# Substitutions in a nanobody against bacterial histidinol-phosphatase

The target was a bacterial histidinol-phosphatase, an enzyme of histidine biosynthesis. The site was a surface of loops with neighbouring helices and strands, offering hydrophobic side chains, charged groups and exposed backbone.

Target sequence: MINPKSDGHVHTRLCHHATGEMEEYVVAAIAKELEELIFLEHLECGIRYREATWLTEDDFAAYHCEGQRLQQVYGDRLRIGLGVEVGYNPRQAAEIIEFLQRYTWDRVGISFHYYEIDGHHYNVVSRRKANLDPLGKQGVERVISDYFATLLEAVEVLPGTVLCHLDAVLRHHPEVHFAGAHRRQITEIFQAMLEKGMALEVNTSGFSHRGEQYPAREILEEAIALGVPLVAGSDAHRPSEVGRHFERLP

Starting nanobody: QVQLQESGGGLVQPGGSLRLSCAASGLIVFIRFMGWFRQAPGKEREFVAMIRRASGRTDYADSVKGRFTISRDNGKNTVYLQMDSLKPEDTAVYYCAAGNGEYSTLTSEELYRSWGQGTQVTVSS

Co-folded model of the target and the binder:
């Protein structure tokens, strides 16, 4: 059963794409009467993209230091977890694992954000034409198929504990559609997750982006039928988004 | 990929104490929780205690509550089981175990994917 008092996926200004200090998120979580807040900051390795919207090594050191301080200060009012959202790059699996070994994590979230075309990477969840146009030229069906294949590899290879926003691929592309073959790939991912004891994230940012959570209702119902555990995440990028849409959790 | 090495077992009188240690090595990031199980001769292996590496939250079998304490030192990738007020019924091979995943209850042995070789604890007058 999903816990509506736990927001397991928030970012901070450290990822260079969100606003607010870590403490502001903690205060917001307490104000929303949450019992648990888990930060899940971006790790991307070997990505050639127009801008770095992820934490550096120095950023992660600061993140852990401040996170431990907040755990000490607020620990009897809110359980605070320090996690990571891994953007899997199949060319960098060993490097990702090596980095992850440097810290003890409350959560290791698995995502795939950057699709490689001719040595350059494009963000598969972006609304920018600079991403959508090259991805569309590769073929929407092909990009989706590669996305799910890459997620399956990440589940098998990485020490993930949660699969983040499963069906967010090309969420802003007008032609996005999951064929029968894609649905079979999703089933394989769920089976691999069960083998690994992973949970599926019900990501409420989807209500803001497309009118329903990630994953879509039909996919979520399949996960439940297979016995995949569920966790909630807001994917907050500002303190006011902590716990957003949690009244709509299944 | 992950190796677990127990130490600290031995022979002790009823009412005595022992401290077990379990050092983890290899790909430590694949370990989210660690615990102890025990198996007495002719009996099935049973849960004793567990600890979550990141949060430090613990759980204990009813038969050992108040007598056994599990703790961790993440800097050494080691967990400890302090066993006090030992009874003859505590005689068993004690196994360290480790696992990964998002589970609410960690008392079932099938959730633990890595196991040590075991260390004998004998409580006898």
């Amino acid at each position: 059963m999903i816990n509506p008092k736990s927001d397991g996926h928030v970012h901070t200004r450290l990822c260079h794409h969100a606003t607010g200090e870590m403490e502001e998120y903690v205060v917001a979580a307490i104000a929303k009467e949450l019992e648990e807040l888990i930060f899940l900051e971006h790790l991307e390795c070997g990505i050639r993209y127009r801008e770095a919207t992820w934490l550096t090594e120095d950023d992660f050191a600061a993140y852990h230091c401040e996170g431990q301080r907040l755990q000490q200060v607020y620990g009897d009012r809110l359980r605070i977890g320090l996690g990571v959202e891994v953007g899997y790059n199949p060319r960098q699996a060993a490097e990702i694992i090596e980095f992850l070994q440097r810290y003890t994590w409350d959560r290791v979230g698995i995502s795939f954000h950057y699709y490689e075309i001719d040595g350059h990477h494009y963000n598969v969840v972006s609304r920018r034409k600079a991403n959508l146009d090259p991805l569309g030229k590769q073929g929407v069906e092909r990009v989706i198929s590669d996305y799910f294949a890459t997620l399956l590899e990440a589940v098998e290879v990485l020490p993930g504990t949660v699969l983040c926003h499963l069906d967010a691929v090309l969420r802003h592309h007008p032609e996005v559609h999951f064929a029968g073959a894609h649905r079979r790939q999703i089933t394989e991912i769920f089976q691999a997750m069960l083998e690994k004891g992973m949970a599926l994230e019900v990501n409420t940012s989807g209500f803001s982006h497309r009118g329903e959570q990630y994953p879509a209702r039909e996919i979520l119902e399949e996960a439940i039928a297979l016995g995949v555990p569920l966790v909630a995440g807001s994917d907050a990028h500002r303190p006011s988004e902590v716990g957003r849409h949690f009244e709509r959790l299944p | 990929q992950v190796q677990l090495q127990e130490s600290g077992g031995g022979l002790v009188q009823p009412g005595g104490s022992l401290r077990l240690s379990c050092a983890a090595s290899g790909l430590i990031v694949f370990i989210r929780f660690m615990g102890w199980f025990r198996q007495a001769p002719g009996k099935e292996r049973e849960f004793v205690a567990m600890i979550r590496r990141a949060s430090g939250r613990t759980d204990y079998a009813d038969s050992v509550k108040g007598r056994f304490t599990i703790s961790r030192d993440n800097g050494k990738n080691t967990v400890y089981l302090q066993m006090d007020s030992l009874k003859p019924e505590d005689t068993a091979v004690y196994y360290c175990a480790a696992g990964n995943g998002e589970y609410s209850t960690l008392t079932s042995e099938e959730l633990y994917r890595s196991w040590g070789q075991g260390t004998q604890v004998t409580v006898s007058s």

Numbering is sequential along each chain and follows no antibody scheme. At the start, the binder's CDR1 lay against target residues I97, Q101 and P159, CDR2 sat near D106, and CDR3 reached R107, T161 and G197. All structures and effects described here were computed, and none was measured experimentally.

## 1. F30Y and R113Y

Combining F30Y in CDR1 with R113Y in CDR3 was predicted to destabilize the starting complex greatly. Binder F30 had rested against the target's I97, L158 and P159, while R113 had hydrogen-bonded to the backbone of target E195. The variant could not be placed reliably. A hydroxyl may suit that hydrophobic patch poorly, but either substitution could have been responsible.

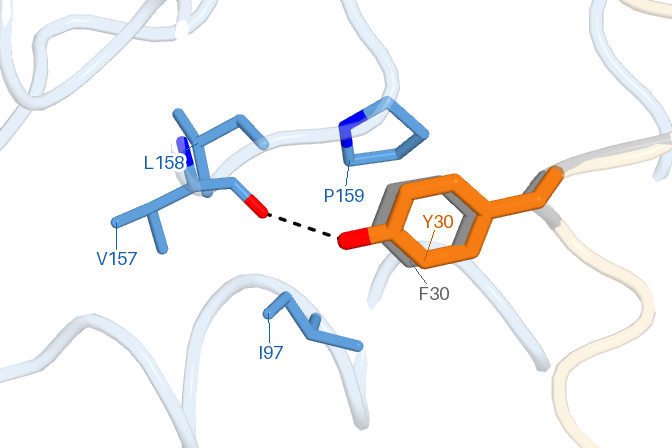
F30Y beside target I97, V157, L158 and P159, with the old side chain gray, the new one orange and target residues blue. The close-ups each come from a single predicted structure, whose polar contacts are dashed; some don't hold up in repeat predictions, and the text doesn't count them.

## 2. L27W and Y103N

Predicted affinity fell sharply from the starting design with L27W in CDR1 and Y103N in CDR3. L27 had only grazed target I97 and Q101, and Y103 had lain against target G197. No dependable binding geometry emerged, so crowding by tryptophan and loss of the tyrosine's flat surface both remained possible causes.

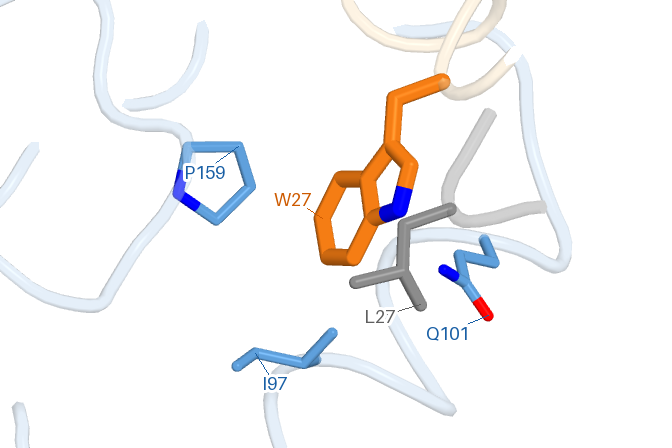
L27W with target I97, Q101 and P159.

## 3. V29P and R57H

V29P in CDR1 with R57H in CDR2 was predicted to be harmful. Proline kept valine's contacts with target L100, Q101 and P159 but lost the backbone hydrogen bond to Q101, plausibly because it lacks an amide hydrogen. Nearby, binder I28 lost its bond to Q101 and binder F30 left target I97. H57 gave up the arginine's contact with target R79, a change whose separate effect was unknown.

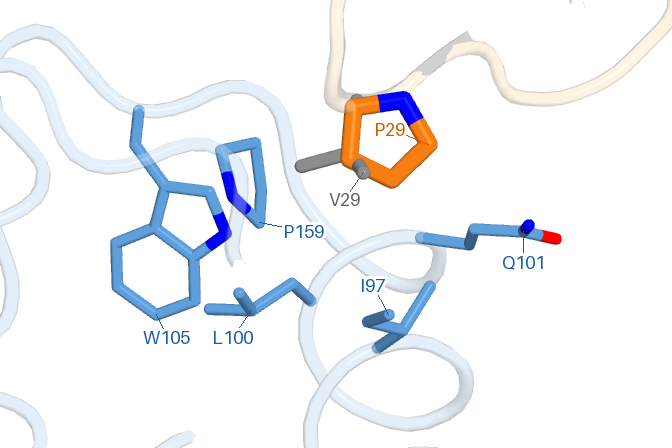
V29P among target I97, L100, Q101, W105 and P159.

## 4. S55G

On its own, S55G in CDR2 was predicted to destabilize the complex. Serine had brushed target D106, whereas glycine made no lasting contact. Binder Y103 actually gained a hydrogen bond to the backbone of target G197, so the contacts did not explain the decline. Glycine may have made the loop too flexible.

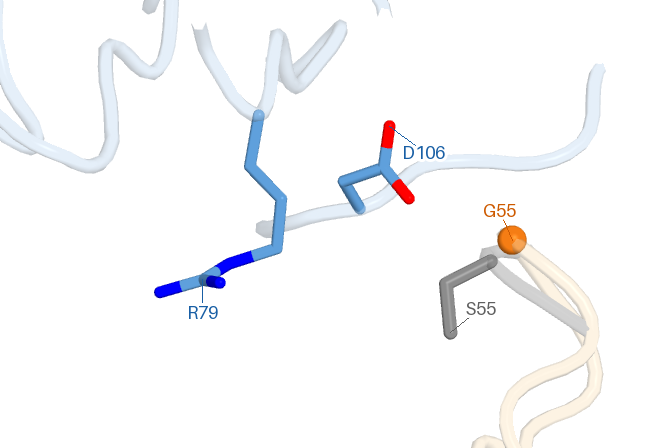
S55G near target R79 and D106.

## 5. I28V and S55G

Pairing I28V in CDR1 with S55G lowered predicted affinity. V28 kept the backbone hydrogen bond to target Q101, and position 55 still skimmed target D106. The losses lay elsewhere: binder R32 came away from target W105, and binder E102 lost its salt bridge to target R107. Since S55G was unfavorable alone, I28V could not be singled out.

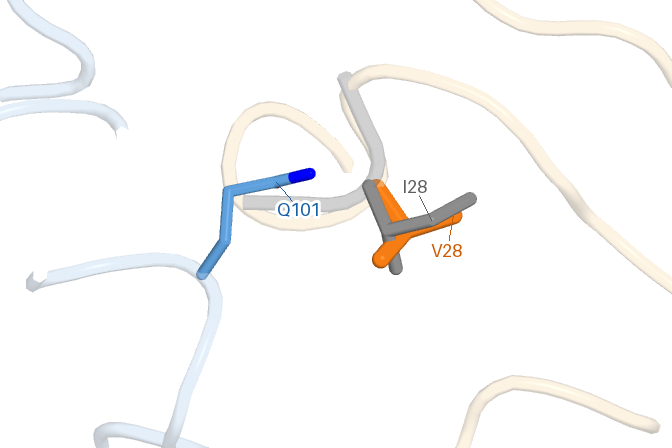
I28V next to target Q101.

## 6. R32K and E102D

R32K in CDR1 and E102D in CDR3 were together predicted to be very harmful. R32 had hydrogen-bonded to the target backbone at W105 and D106. E102 had formed a salt bridge with target R107, hydrogen-bonded to T161 and G197, and lain against V162 and A199. Although both charges were conserved, the variant had no reliable placement, suggesting that reach or shape mattered. The starting nanobody remained the best design so far.

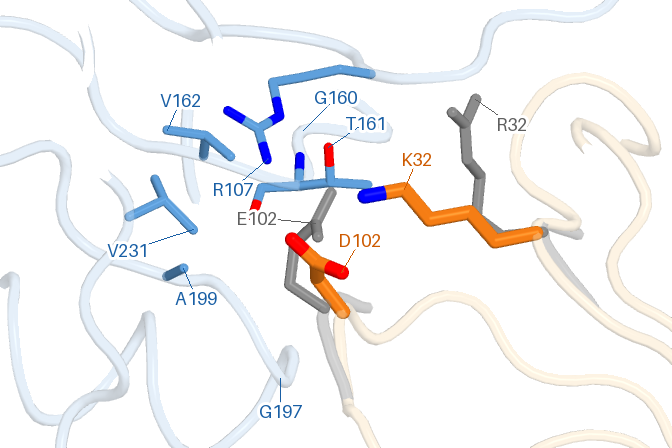
The E102D and R32K variant laid onto the earlier design's pose, with target residues including R107, T161, V162 and G197.

## 7. R57S and Y103R

Predicted affinity rose with R57S in CDR2 and Y103R in CDR3. R57 had sat close to target R79, so a serine that stayed clear of the target probably relieved repulsion between positive charges. R103 hydrogen-bonded to the backbone of target G197 and lay against G197 and P229, a natural role for a long side chain tipped with donors.

Binder N100 also gained a bond to the backbone of target G160, while V29 lost its bond to target Q101 and R32 its packing on target W105. Both substitutions were carried forward.

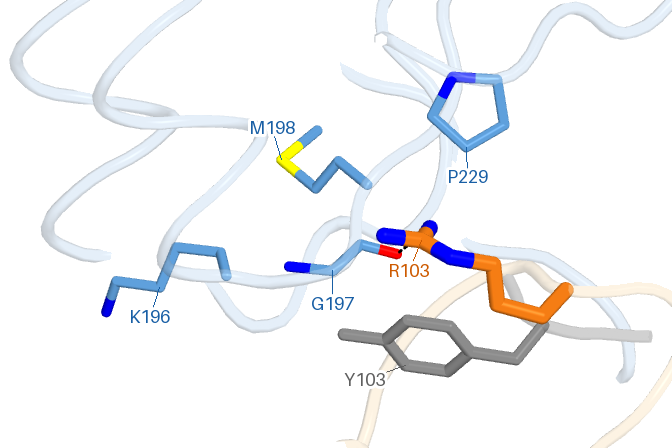
Y103R with target K196, G197, M198 and P229.

## 8. G101A and R113T

Adding G101A and R113T, both in CDR3, was predicted to stabilize the complex further. G101 had made only glancing contact with target T161, K196 and G197, whereas alanine settled against G197. Its methyl group may have filled a small gap or steadied the loop. T113 gave up the arginine's bond to target E195, and binder R53 gained contact with target T104. This became the best design so far, with both substitutions kept.

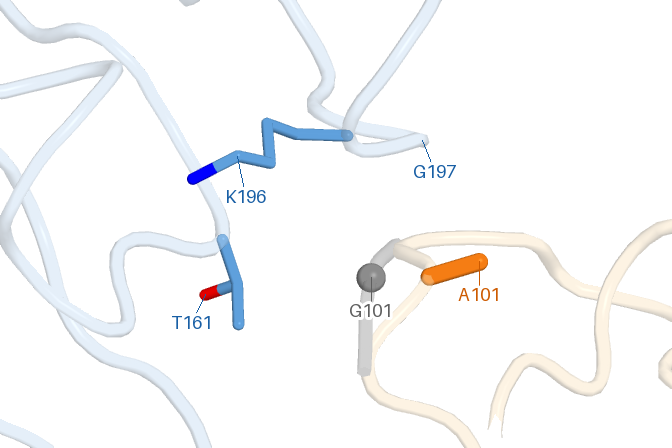
G101A beside target T161, K196 and G197.

## 9. L27Y and I28V

The CDR1 pair L27Y and I28V brought a large fall in predicted affinity. Leucine had lightly touched target I97 and Q101, and tyrosine grazed only Q101. Position 28 lost its backbone bond to Q101, and binder R53 left target T104. Valine had preserved that bond in design 5, so the bulky neighbour or the changed background may have shifted the loop.

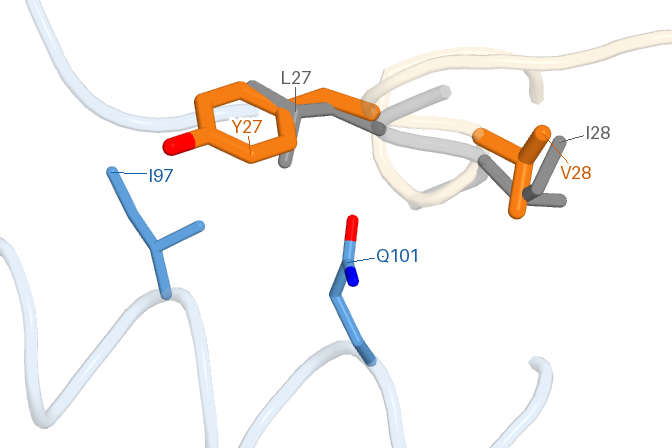
L27Y and I28V near target I97 and Q101.

## 10. F30L

F30L in CDR1 was predicted to be strongly destabilizing. Phenylalanine had spanned target I97, L158 and P159, but leucine reached only P159. As a lone substitution, this gave good reason to infer that hydrophobicity was insufficient here and that the patch favored the breadth of a phenyl ring.

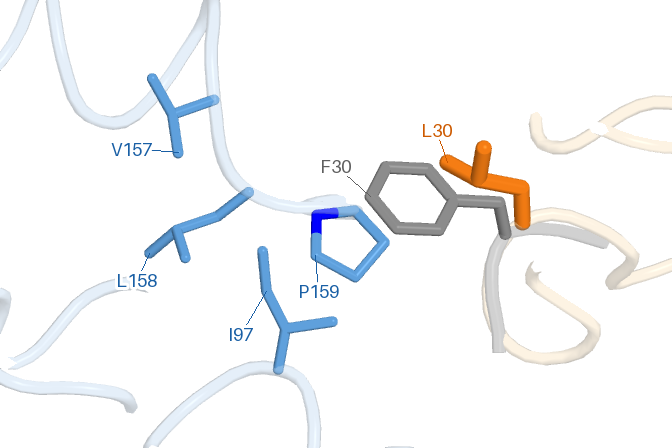
F30L with target I97, V157, L158 and P159.

## 11. R103L

Predicted affinity fell with R103L in CDR3. Leucine still touched target P229 but lost both the packing and the hydrogen bond at G197, its side chain having no donor. Binder R53 left target T104 and binder N100 lost a bond to the backbone of target P159, although V29 regained its bond to target Q101. The result suggested that arginine had contributed to the gain in design 7.

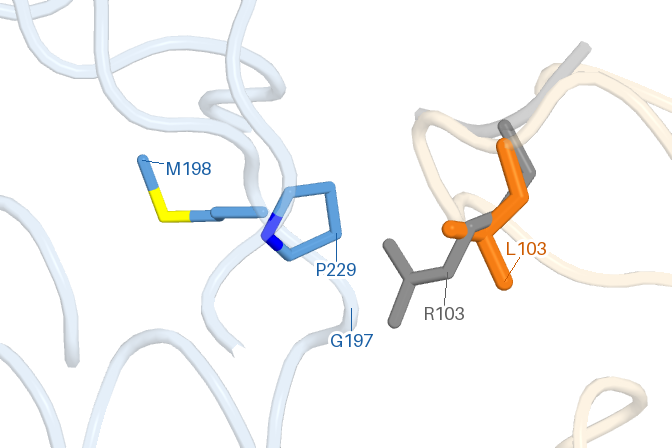
R103L beside target G197, M198 and P229.

## 12. L27I and E102D

L27I in CDR1 with E102D in CDR3 was predicted to destabilize the complex severely. Aspartate kept the salt bridge to target R107 and gained a hydrogen bond to T161, but lost the A199 contact and the backbone bond to G197. The shorter side chain may have pulled the loop out of position to reach R107. However, I27 also lost touch with the target and binder I28 lost its bond to Q101, so either loop could have been at fault.

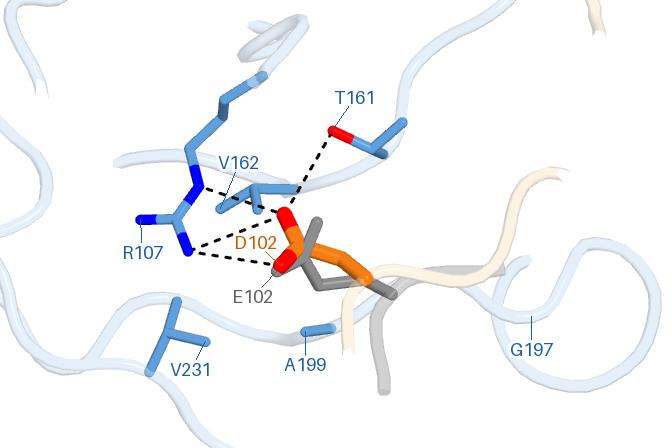
E102D among target R107, T161, V162, G197, A199 and V231.

## 13. R103F

With R103F in CDR3, predicted affinity dropped steeply. Like leucine, phenylalanine retained target P229 and lost the arginine's interactions with G197. Binder R53 and A54 both came away from target T104 as well. A rigid, nonpolar ring seemed a poor partner for this stretch of exposed backbone.

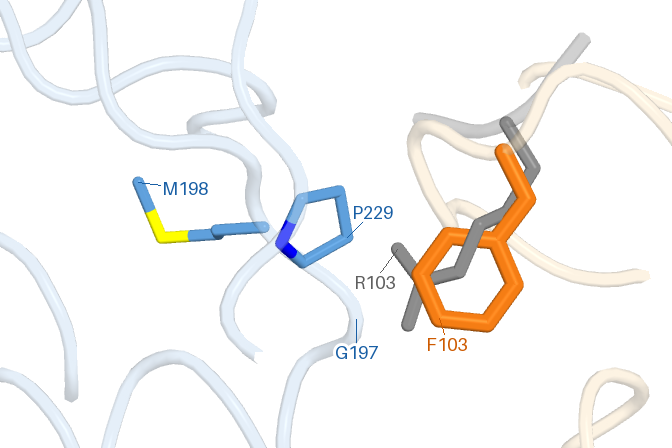
R103F with target G197, M198 and P229.

## 14. R103Y

The CDR3 reversion R103Y was predicted to be harmful. Tyrosine lay against both target G197 and P229, perhaps explaining why it cost less than phenylalanine, but lacked the arginine's hydrogen bond. Binder R53 and A54 again left target T104. In CDR1, V29 recovered its bond to target Q101 and F30 reached target V157, without making up the difference.

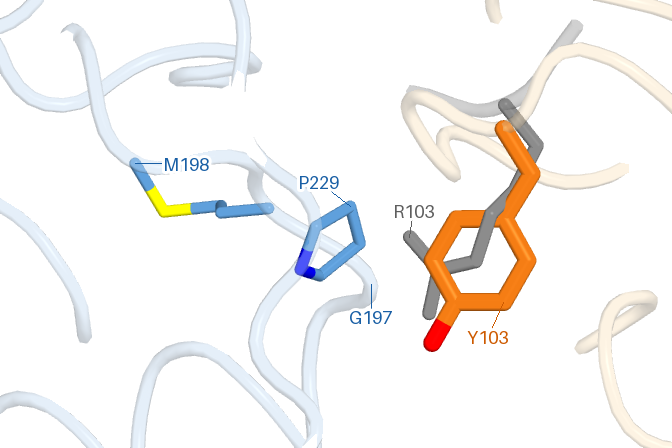
R103Y near target G197, M198 and P229.

## 15. V29I and F30V

Together, V29I and F30V in CDR1 were predicted to be highly damaging. V29 had nestled against target L100, Q101 and P159, next to the patch covered by F30, and the variant found no convincing position on the target. Given design 10, shrinking F30 was a likely cause, though V29I was never examined alone.

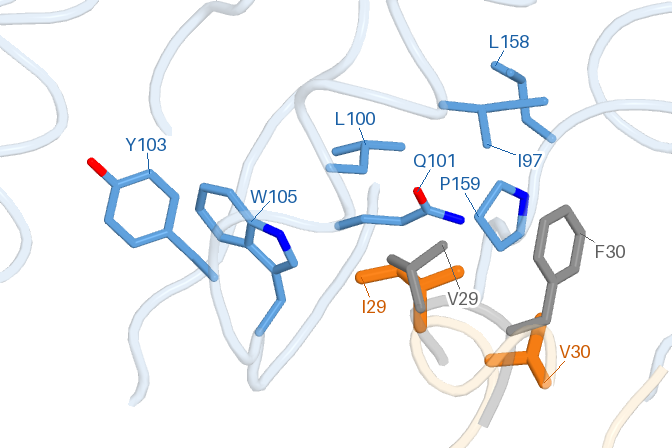
V29I and F30V with the target's I97, L100, Q101, W105, L158 and P159.

## 16. F33Y and A101G

Predicted affinity fell a long way when F33Y in CDR1 accompanied the CDR3 reversion A101G. Neither aromatic residue at position 33 made sustained contact with the target. Glycine merely brushed target K196 and G197, losing alanine's packing, while binder F30 left target I97 and binder R53 left target T104. This was consistent with a useful methyl group at 101, but an indirect effect of F33Y could not be excluded.

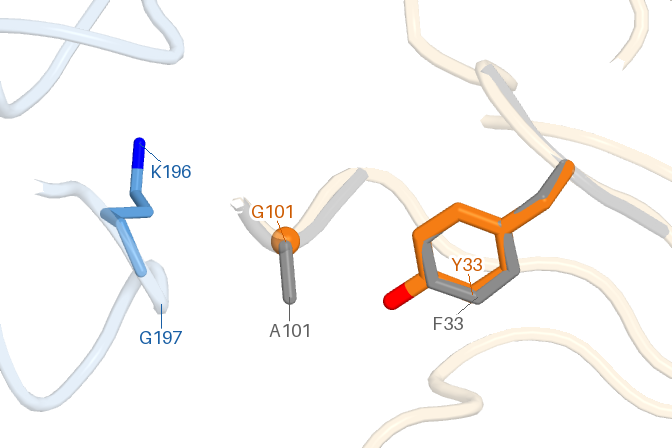
A101G and F33Y, shown with target K196 and G197.

## 17. R32N

R32N in CDR1 was predicted to stabilize the complex and was kept. Arginine had hydrogen-bonded to the backbone of target D106 and rested on T161, whereas asparagine only skimmed T161. In exchange, binder V29 regained its backbone bond to target Q101 and F30 extended its contacts to target V157. The smaller residue may have let CDR1 sit more snugly.

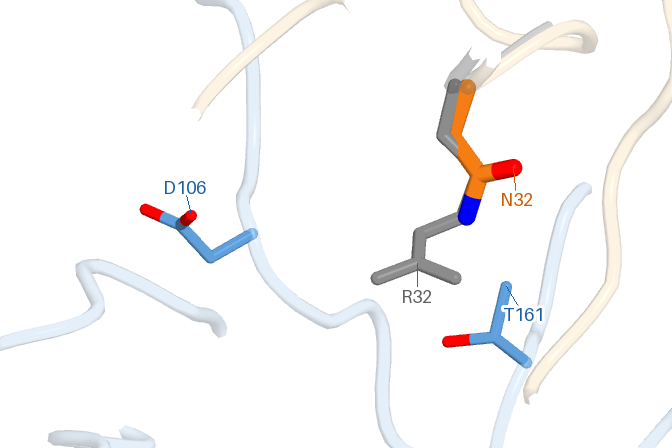
R32N beside target D106 and T161.

## The final design and what the predictions favor

Design 17 was the best overall, with predicted affinity far above the start and a confidently modelled interface. It carried R32N, R57S, G101A, Y103R and R113T.

Final sequence: QVQLQESGGGLVQPGGSLRLSCAASGLIVFINFMGWFRQAPGKEREFVAMIRRASGSTDYADSVKGRFTISRDNGKNTVYLQMDSLKPEDTAVYYCAAGNAERSTLTSEELYTSWGQGTQVTVSS

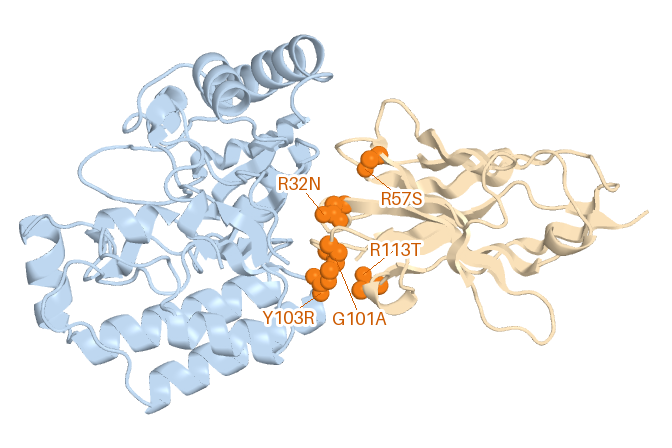
The whole final complex, with the target pale blue, the binder pale orange and side chains that differ from the start as orange spheres.

In CDR1, the predictions favor phenylalanine at 30, covering target I97, V157, L158 and P159. Beside it they favor I28 and V29, with their backbones bonded to target Q101, and the smaller asparagine over arginine at 32.

In CDR3, they favor glutamate at 102, long enough to pair with target R107 while its backbone bonds to G197. Arginine is preferred at 103, where it both hydrogen-bonds to target G197 and lies against P229. Alanine at 101 and a neutral residue at CDR2 position 57, near target R79, also look useful, although those positions were only changed alongside others. Binder R53 and A54 add support at target T104.

The predictions argue against smaller aliphatic residues at 30, leucine or aromatic residues at 103, and glycine at 55. On the weaker evidence of paired substitutions, they also discourage replacing L27, or introducing proline at 29, tyrosine at 30 or aspartate at 102.